Substitutions in a minibinder against the sesame Tf2-11 polyprotein

The target was the transposon Tf2-11 polyprotein of Sesamum, represented by a sequence that may be a single domain of it. Its binding site lay across a group of strands, where hydrophobic side chains and glycines were bordered by charged residues.

Target sequence: MVTDPVLALPDMSKPFVVETDASDFALGGVLMQDGHPVAFESRKLKDVERRYSVHEKELLAVVHYLRLWRYYLLGSPFVVKTDNTAVSHFMTQPKLTSRQTRWQELLSEFHFVLEYRAGSSNHVADALSRMRT

Starting minibinder, 74 residues: QSWIEAIVRQLLRGLKKSGSEEFEFILKLVVKRMSKKDAKEFIKLFKIYLKKYDSDEYEYFKKLLDEIEKELEE

Predicted complex (target, then binder):
């Protein structure tokens, strides 16, 4: 899959939102600012990645897109929106694989708040939690 | 408006270079992150550009866009 975002001239002084998702075959991400997309990317899962659990695929999407848009995202707080609790679930596990430990280290460089999108969610506290080491 | 047109043009370039499954996935993700008003305008504009630039798969992608538009009304 080709990565190249459409950039509607991002404003580095304003906050970004990163929205990610994963399927059985692909990762997708949208970089948002001012309530609209400013960039997007998708890629096919590698063979080994297709065998990851659902939670791992969704975590991989977050890791991938934070790395992809690192230039815009480091140094300021931002929001990550996701449809599930994969990152929160990952952060509460007592034991991590070597891969998951590396992902945790990568995520620790960023200052972001998770926001969960659910049909009729009233779990505001979880959605507003920050992810920080 | 100009950011909507930019997204449409980029998606059309991706359509010509990638498989339809990846395209469906990213199209749905991008639209899901727009307001309903903007998503409706995006779909309208995309159908216009799609008809102009890609006759072989027009009916398939028009059906996909119609499905997405129907889901927005939920």

The binder's first helix leaned against target Pro37 and Phe40. Its second helix crossed target Gly28 and Gly29, running from target Lys44 at one end to target Glu19 and Arg117 at the other. Each variant was made from the best design so far, called the reference, and compared with it. All structures and effects on binding were computed, not measured.

Q10M, F25L and L29D were made together, and what they did to predicted binding was weaken it. In the reference, binder Gln10 touched target Val6 and Phe40, while binder Phe25 and Leu29 covered the surface around target Gly28. The variant could not be placed reliably. An aspartate beside target Asp21 might have been repelled, but no single substitution could be blamed.

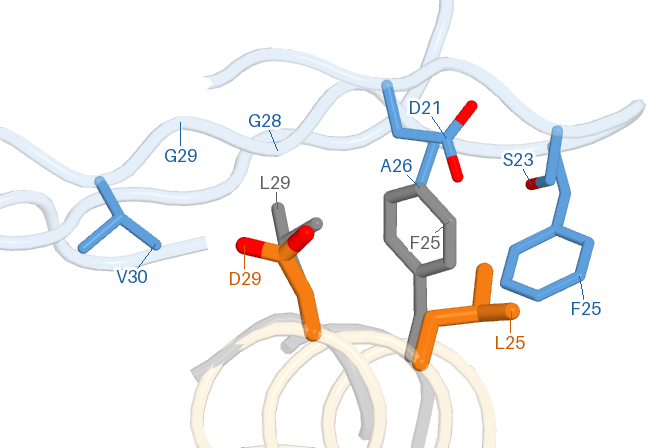
F25L and L29D on the earlier pose near target Asp21, Phe25 and Gly28, with old side chains gray, new ones orange and target residues blue. Only one of the repeated predictions is pictured each time, with dashes for its possible hydrogen bonds; the text goes by what most predictions agree on, which may be fewer bonds.

With M34F, predicted binding deteriorated versus the reference. Binder Met34, in the loop after helix 2, had rested on target Pro37. The model gave no dependable arrangement for the phenylalanine variant, so it was only an inference that a rigid ring fitted this edge less well than a flexible chain.

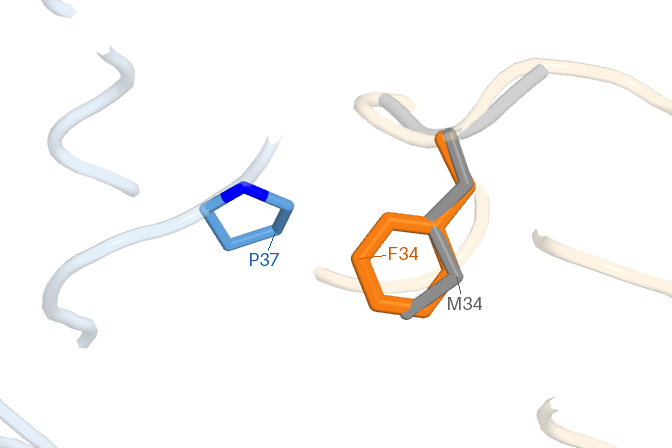
M34F overlaid on the earlier pose beside target Pro37.

The effect of Q10H was to reduce modelled target engagement. This substitution replaced the helix 1 glutamine that lay against target Val6 and Phe40, and the binder's position became uncertain. Histidine is also polar, but its ring may have been unable to follow the surface as glutamine did.

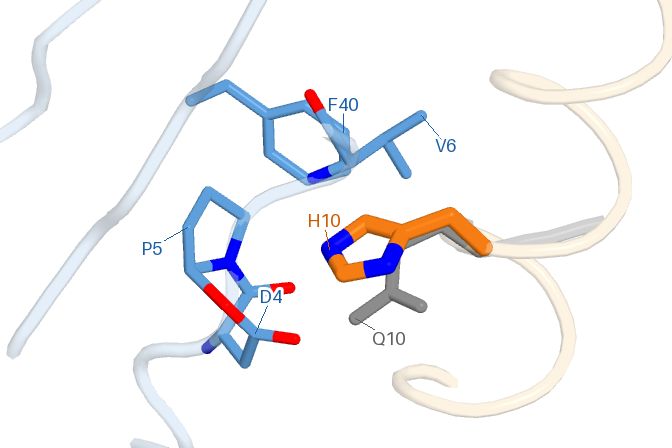
Q10H overlaid on the earlier pose near target Val6 and Phe40.

What E22F did to computed binding was weaken it. Binder Glu22, early in helix 2, had touched target Lys44 and formed a hydrogen bond to its backbone. A phenylalanine side chain cannot make that bond, which offered a plausible explanation, although no trustworthy complex emerged to confirm it.

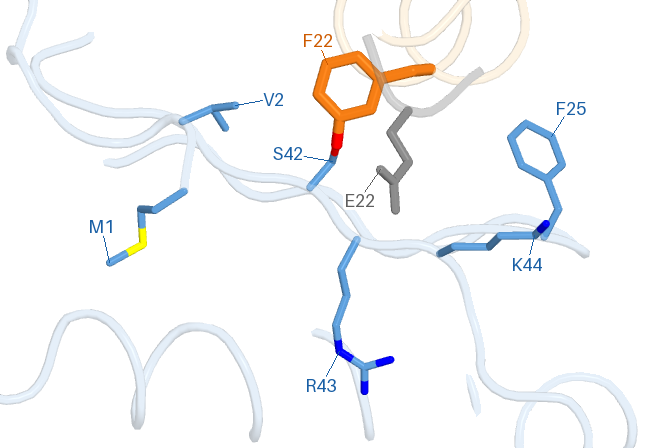
E22F with target Phe25, Ser42, Arg43 and Lys44.

With E22H, predicted binding improved over the reference. The binder shifted, and His22 exchanged the backbone bond at target Lys44 for a hydrogen bond to target Ser42, while lying along target Ser42, Arg43 and Lys44. Binder Phe25 and Leu29 lost touch with target Asp21. Histidine probably suited the position because it combined a flat packing surface with the hydrogen bonding that phenylalanine lacked. E22H was carried forward.

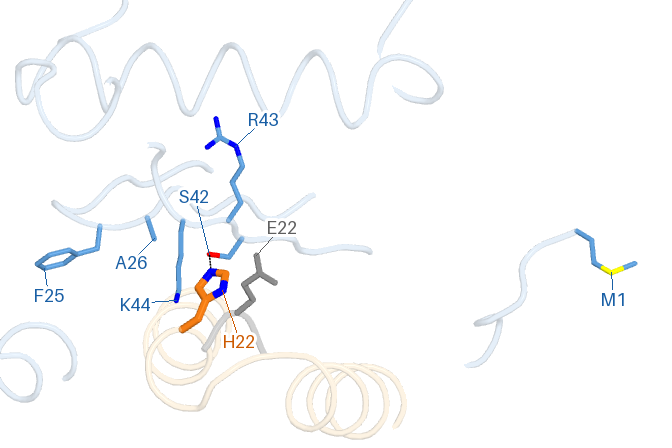
E22H beside target Ser42, Arg43 and Lys44.

The effect of Q10F was a large reduction in modelled engagement. Binder Gln10 had contacted target Phe40 in the new reference, and with phenylalanine there was no convincing placement. Taken with Q10H, this suggested that rings were poorly accommodated here, despite the aromatic neighbor on the target.

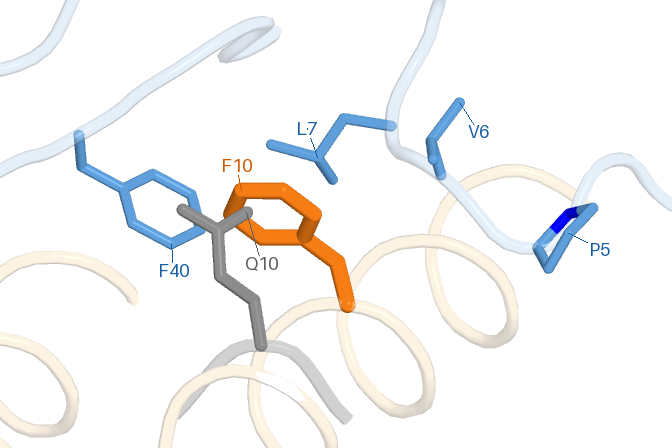
Q10F near target Val6, Leu7 and Phe40.

What I68A did to predicted binding was leave it about as it was. Binder Ile68, in helix 4, had touched Leu128 on a target helix near the end of the chain. In a shifted pose, the alanine met target Val124, binder Leu27 took up target Leu128, and binder Phe25 regained target Asp21 and Ala22. These contacts may have offset the lost bulk. The substitution was not kept.

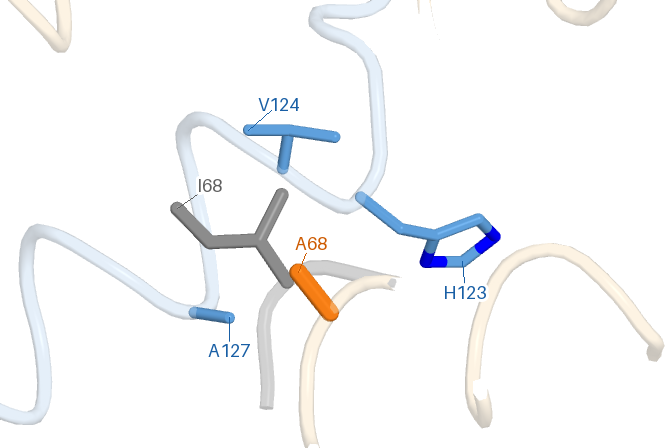
I68A near target His123, Val124 and Ala127, with the old binder laid onto the new pose.

With I7S, K32R and R33A together, computed binding improved over the reference. Binder Ile7 had packed against target Pro37 and Phe40, whereas serine only grazed target Leu7 and Phe40. Binder Lys32 had formed a salt bridge with target Asp21, and arginine bridged both target Glu19 and Asp21, despite lying against the like-charged target Arg117. Binder Ala33 gave up the old arginine's bridge to target Glu19 but still touched target Val30 and Met32.

The pose also moved, returning binder Phe25 to target Asp21 and Ala22 and bringing binder Leu29 to target Glu19. Position 32 appeared to have taken over the pairing with the acidic patch, though the credit could not be divided among the substitutions. All three entered the reference.

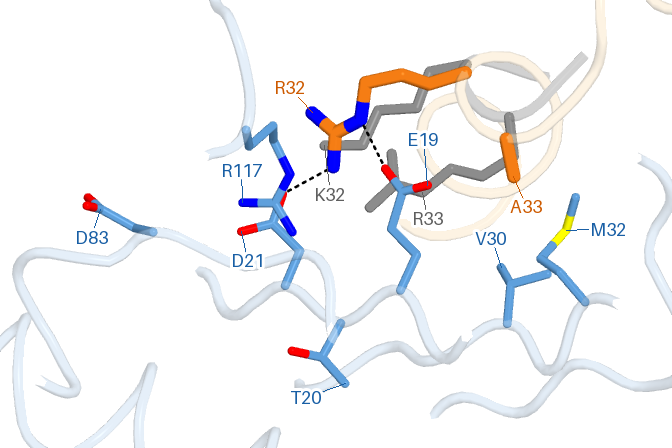
K32R and R33A among target Glu19, Asp21, Val30, Met32 and Arg117.

The combined effect of L11N, E21S and F25Y was sharply reduced engagement in the prediction. Binder Leu11 had rested on target Phe40, binder Glu21 on target Phe25, and binder Phe25 on a broad patch between target Asp21 and Gly28. No reliable complex was obtained. Adding polar groups at packed positions 11 and 25 could have been costly, as could shortening residue 21, but these effects were not separated.

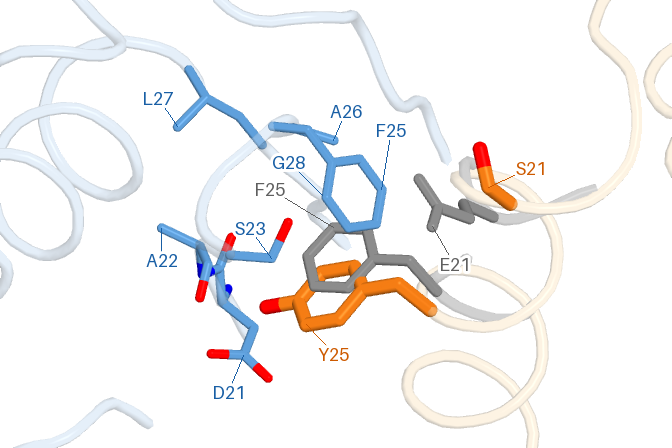
F25Y and E21S overlaid on the earlier pose near target Asp21, Phe25 and Gly28.

What R32W did to predicted binding was weaken it greatly. The salt bridges to target Glu19 and Asp21 disappeared, and the tryptophan lay against target Ala125 instead. Binder Lys28 gained target Leu128, while binder Leu29 lost target Glu19. Hydrophobic contact was apparently a poor replacement for positive charge at the acidic patch.

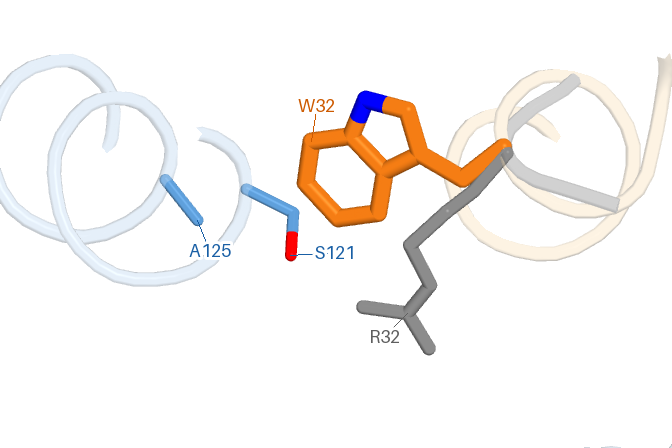
R32W near target Ser121 and Ala125, with the old binder laid onto the new pose.

With A33L, modelled binding deteriorated severely versus the reference. Leucine retained alanine's contacts with target Val30 and Met32 and added target Glu19. The pose shifted, bringing binder Lys28 and Leu64 to target Leu128 and binder Lys63 to target Met131. These gains did not explain the result, although a bulky nonpolar group may have hindered solvation of the target glutamate.

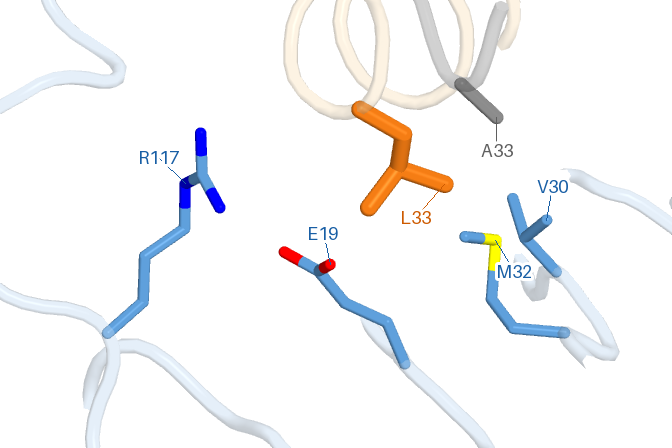
A33L with target Glu19, Val30, Met32 and Arg117.

The effect of L11I was lower computed engagement. Both isomers reached target Phe40 from helix 1, but in the variant binder Leu29 lost target Glu19 and Asp21, and binder Arg32 lost its salt bridge to target Glu19. Branching closer to the backbone may have altered how the neighboring helix sat.

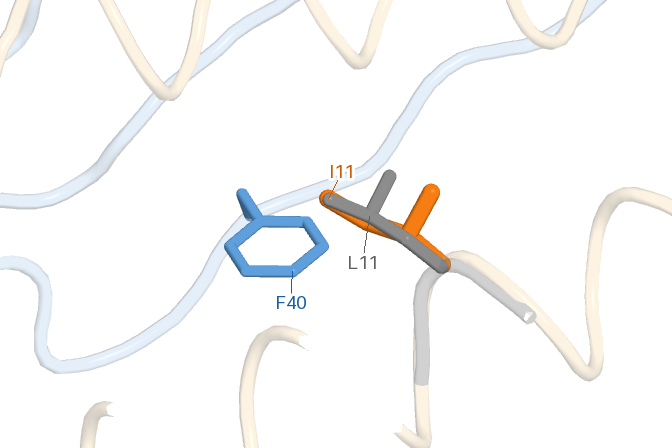
L11I against target Phe40.

What R9Y did to predicted binding was weaken it. Neither arginine nor tyrosine at this helix 1 position made a lasting contact with the target, so the interface offered no explanation.

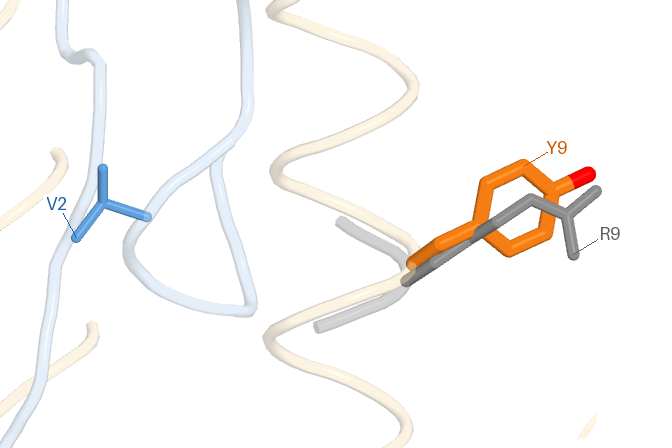
R9Y shown with target Val2.

With L11M, computed binding fell below that of the reference. Methionine still touched target Phe40, as leucine had, but binder Ile26 no longer did. Since isoleucine had also fared worse, position 11 seemed to depend on leucine's particular shape as well as its hydrophobicity.

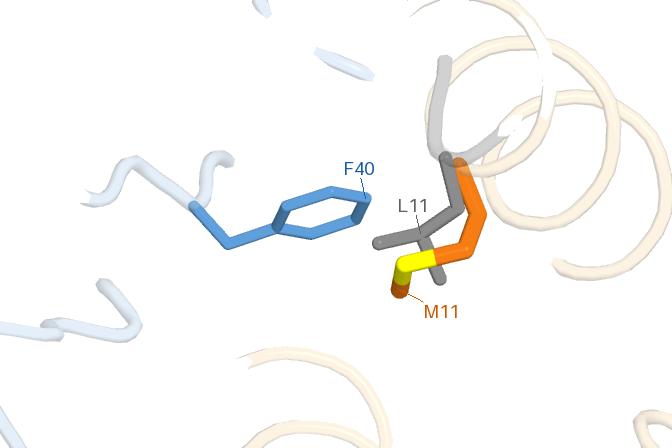
L11M against target Phe40.

The effect of G14Q was improved engagement in the model. Binder Gly14, in helix 1, had made no persistent target contact, whereas glutamine reached target Ser42 with a hydrogen bond. Binder His22 gained target Phe25, and binder Lys28 gained a salt bridge to target Asp21 and contact with target Asn122, although binder Leu29 withdrew from target Glu19, Gly29 and Val30. The new hydrogen bond probably helped, and replacing glycine may also have steadied the helix. G14Q was retained.

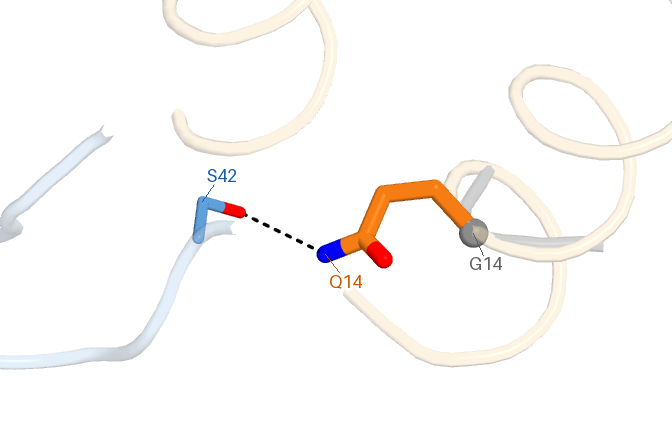
G14Q beside target Ser42, with the old binder laid onto the new pose.

What I26Y did to predicted binding was weaken it markedly. Binder Ile26, in the middle of helix 2, had fitted against target Phe40 and Ser42, and the variant had no well-defined position on the target. Tyrosine was probably too large for this central location.

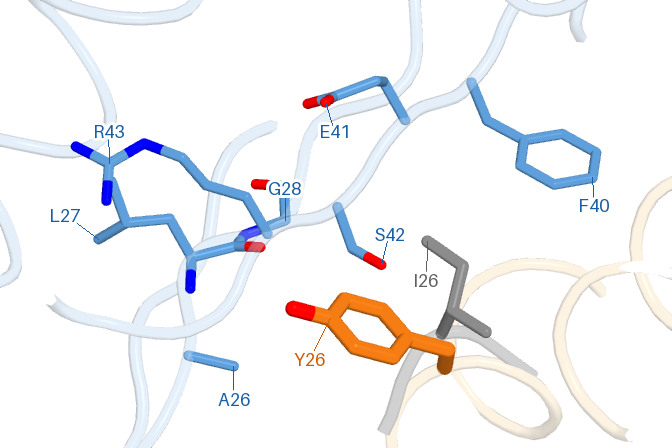
I26Y overlaid on the earlier pose near target Gly28, Phe40 and Ser42.

With L29F, modelled binding improved over the reference. Binder Leu29 had by then touched only target Asp21 and Gly28, whereas phenylalanine spread over target Gly28, Gly29, Val30 and Ser42. Glycines leave a strand's backbone exposed, and a flat ring plausibly covered it better. Binder Lys28 lost its salt bridge to target Asp21 but gained a backbone hydrogen bond with target Asn122 and contact with target Ala125. The packing of binder His22 moved from target Ser42 to Lys44. L29F joined the reference.

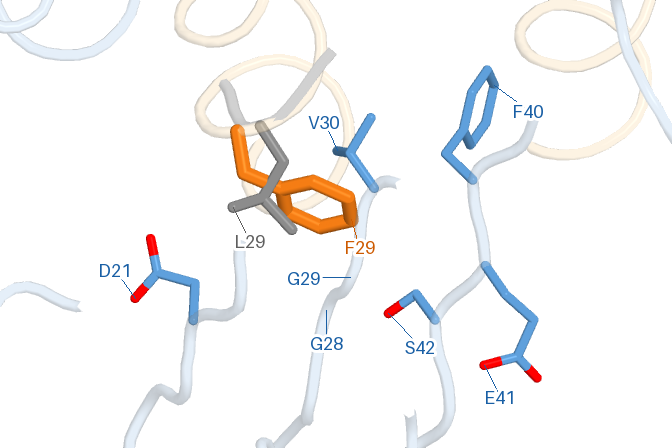
L29F with target Gly28, Gly29, Val30 and Ser42.

The effect of A6R was to leave predicted engagement comparable to the reference. Binder Ala6, in helix 1, already touched target Leu7, and arginine added a hydrogen bond to that residue's backbone. Such a bond at the rim may have done little more than replace one to water. The alanine stayed.

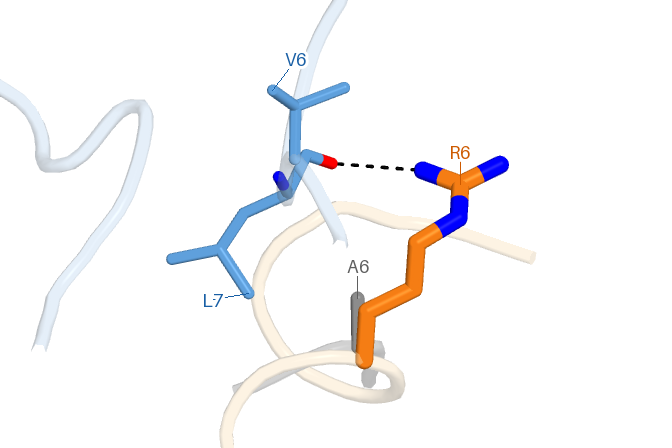
A6R near target Val6 and Leu7.

I26Y was tried again, now alongside Phe29, and what it did to computed binding was weaken it greatly. Tyrosine kept isoleucine's contacts with target Phe40 and Ser42 and added target Glu41, while binder Phe29 gained target Glu19, Thr20 and Asp21. However, binder Glu24 and Leu27 left target Leu128 and Val124, respectively, and binder Lys28 lost its bond to target Asn122. The larger side chain seemed to have levered helix 2 away from the target helix.

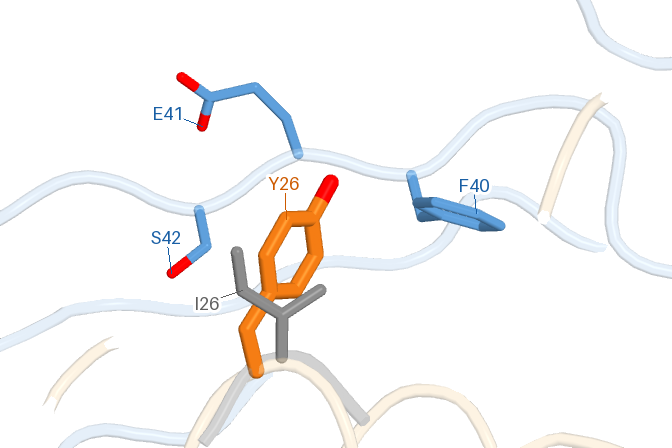
I26Y beside target Phe40, Glu41 and Ser42.

The best design overall carried I7S, G14Q, E22H, L29F, K32R and R33A. It was predicted to bind far better than the starting design, with a confidently modelled interface.

Final sequence: QSWIEASVRQLLRQLKKSGSEHFEFILKFVVRAMSKKDAKEFIKLFKIYLKKYDSDEYEYFKKLLDEIEKELEE

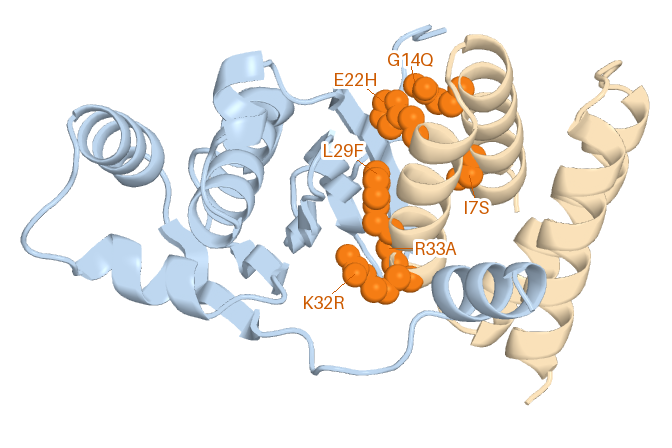
The final complex, with the target pale blue, the binder pale orange and side chains that differ from the start as orange spheres.

The predictions favored an interface centered on binder helix 2, with phenylalanines at positions 25 and 29 over the surface around target Gly28, and a compact isoleucine at 26 against target Phe40. Binder position 11 supported that patch best as leucine. Target Ser42 favored hydrogen-bonding partners, supplied by binder His22 and, when introduced, Gln14. The acidic region around target Asp21 suited arginine at binder position 32 with a small residue at 33, although these arrived together with Ser7. Binder helix 4 added packing against target Val124, Ala127, Leu128 and Met131, and its position 68 tolerated alanine in an earlier reference.

The predictions disfavored rings at binder position 10, phenylalanine at 22 or 34, tyrosine at 9 or 26, tryptophan at 32 and leucine at 33. Added contact alone was not enough. The modelled target preferred flat rings over its glycines, aliphatic side chains of the right shape around its Phe40, and polar or positive partners for its serine and acidic residues.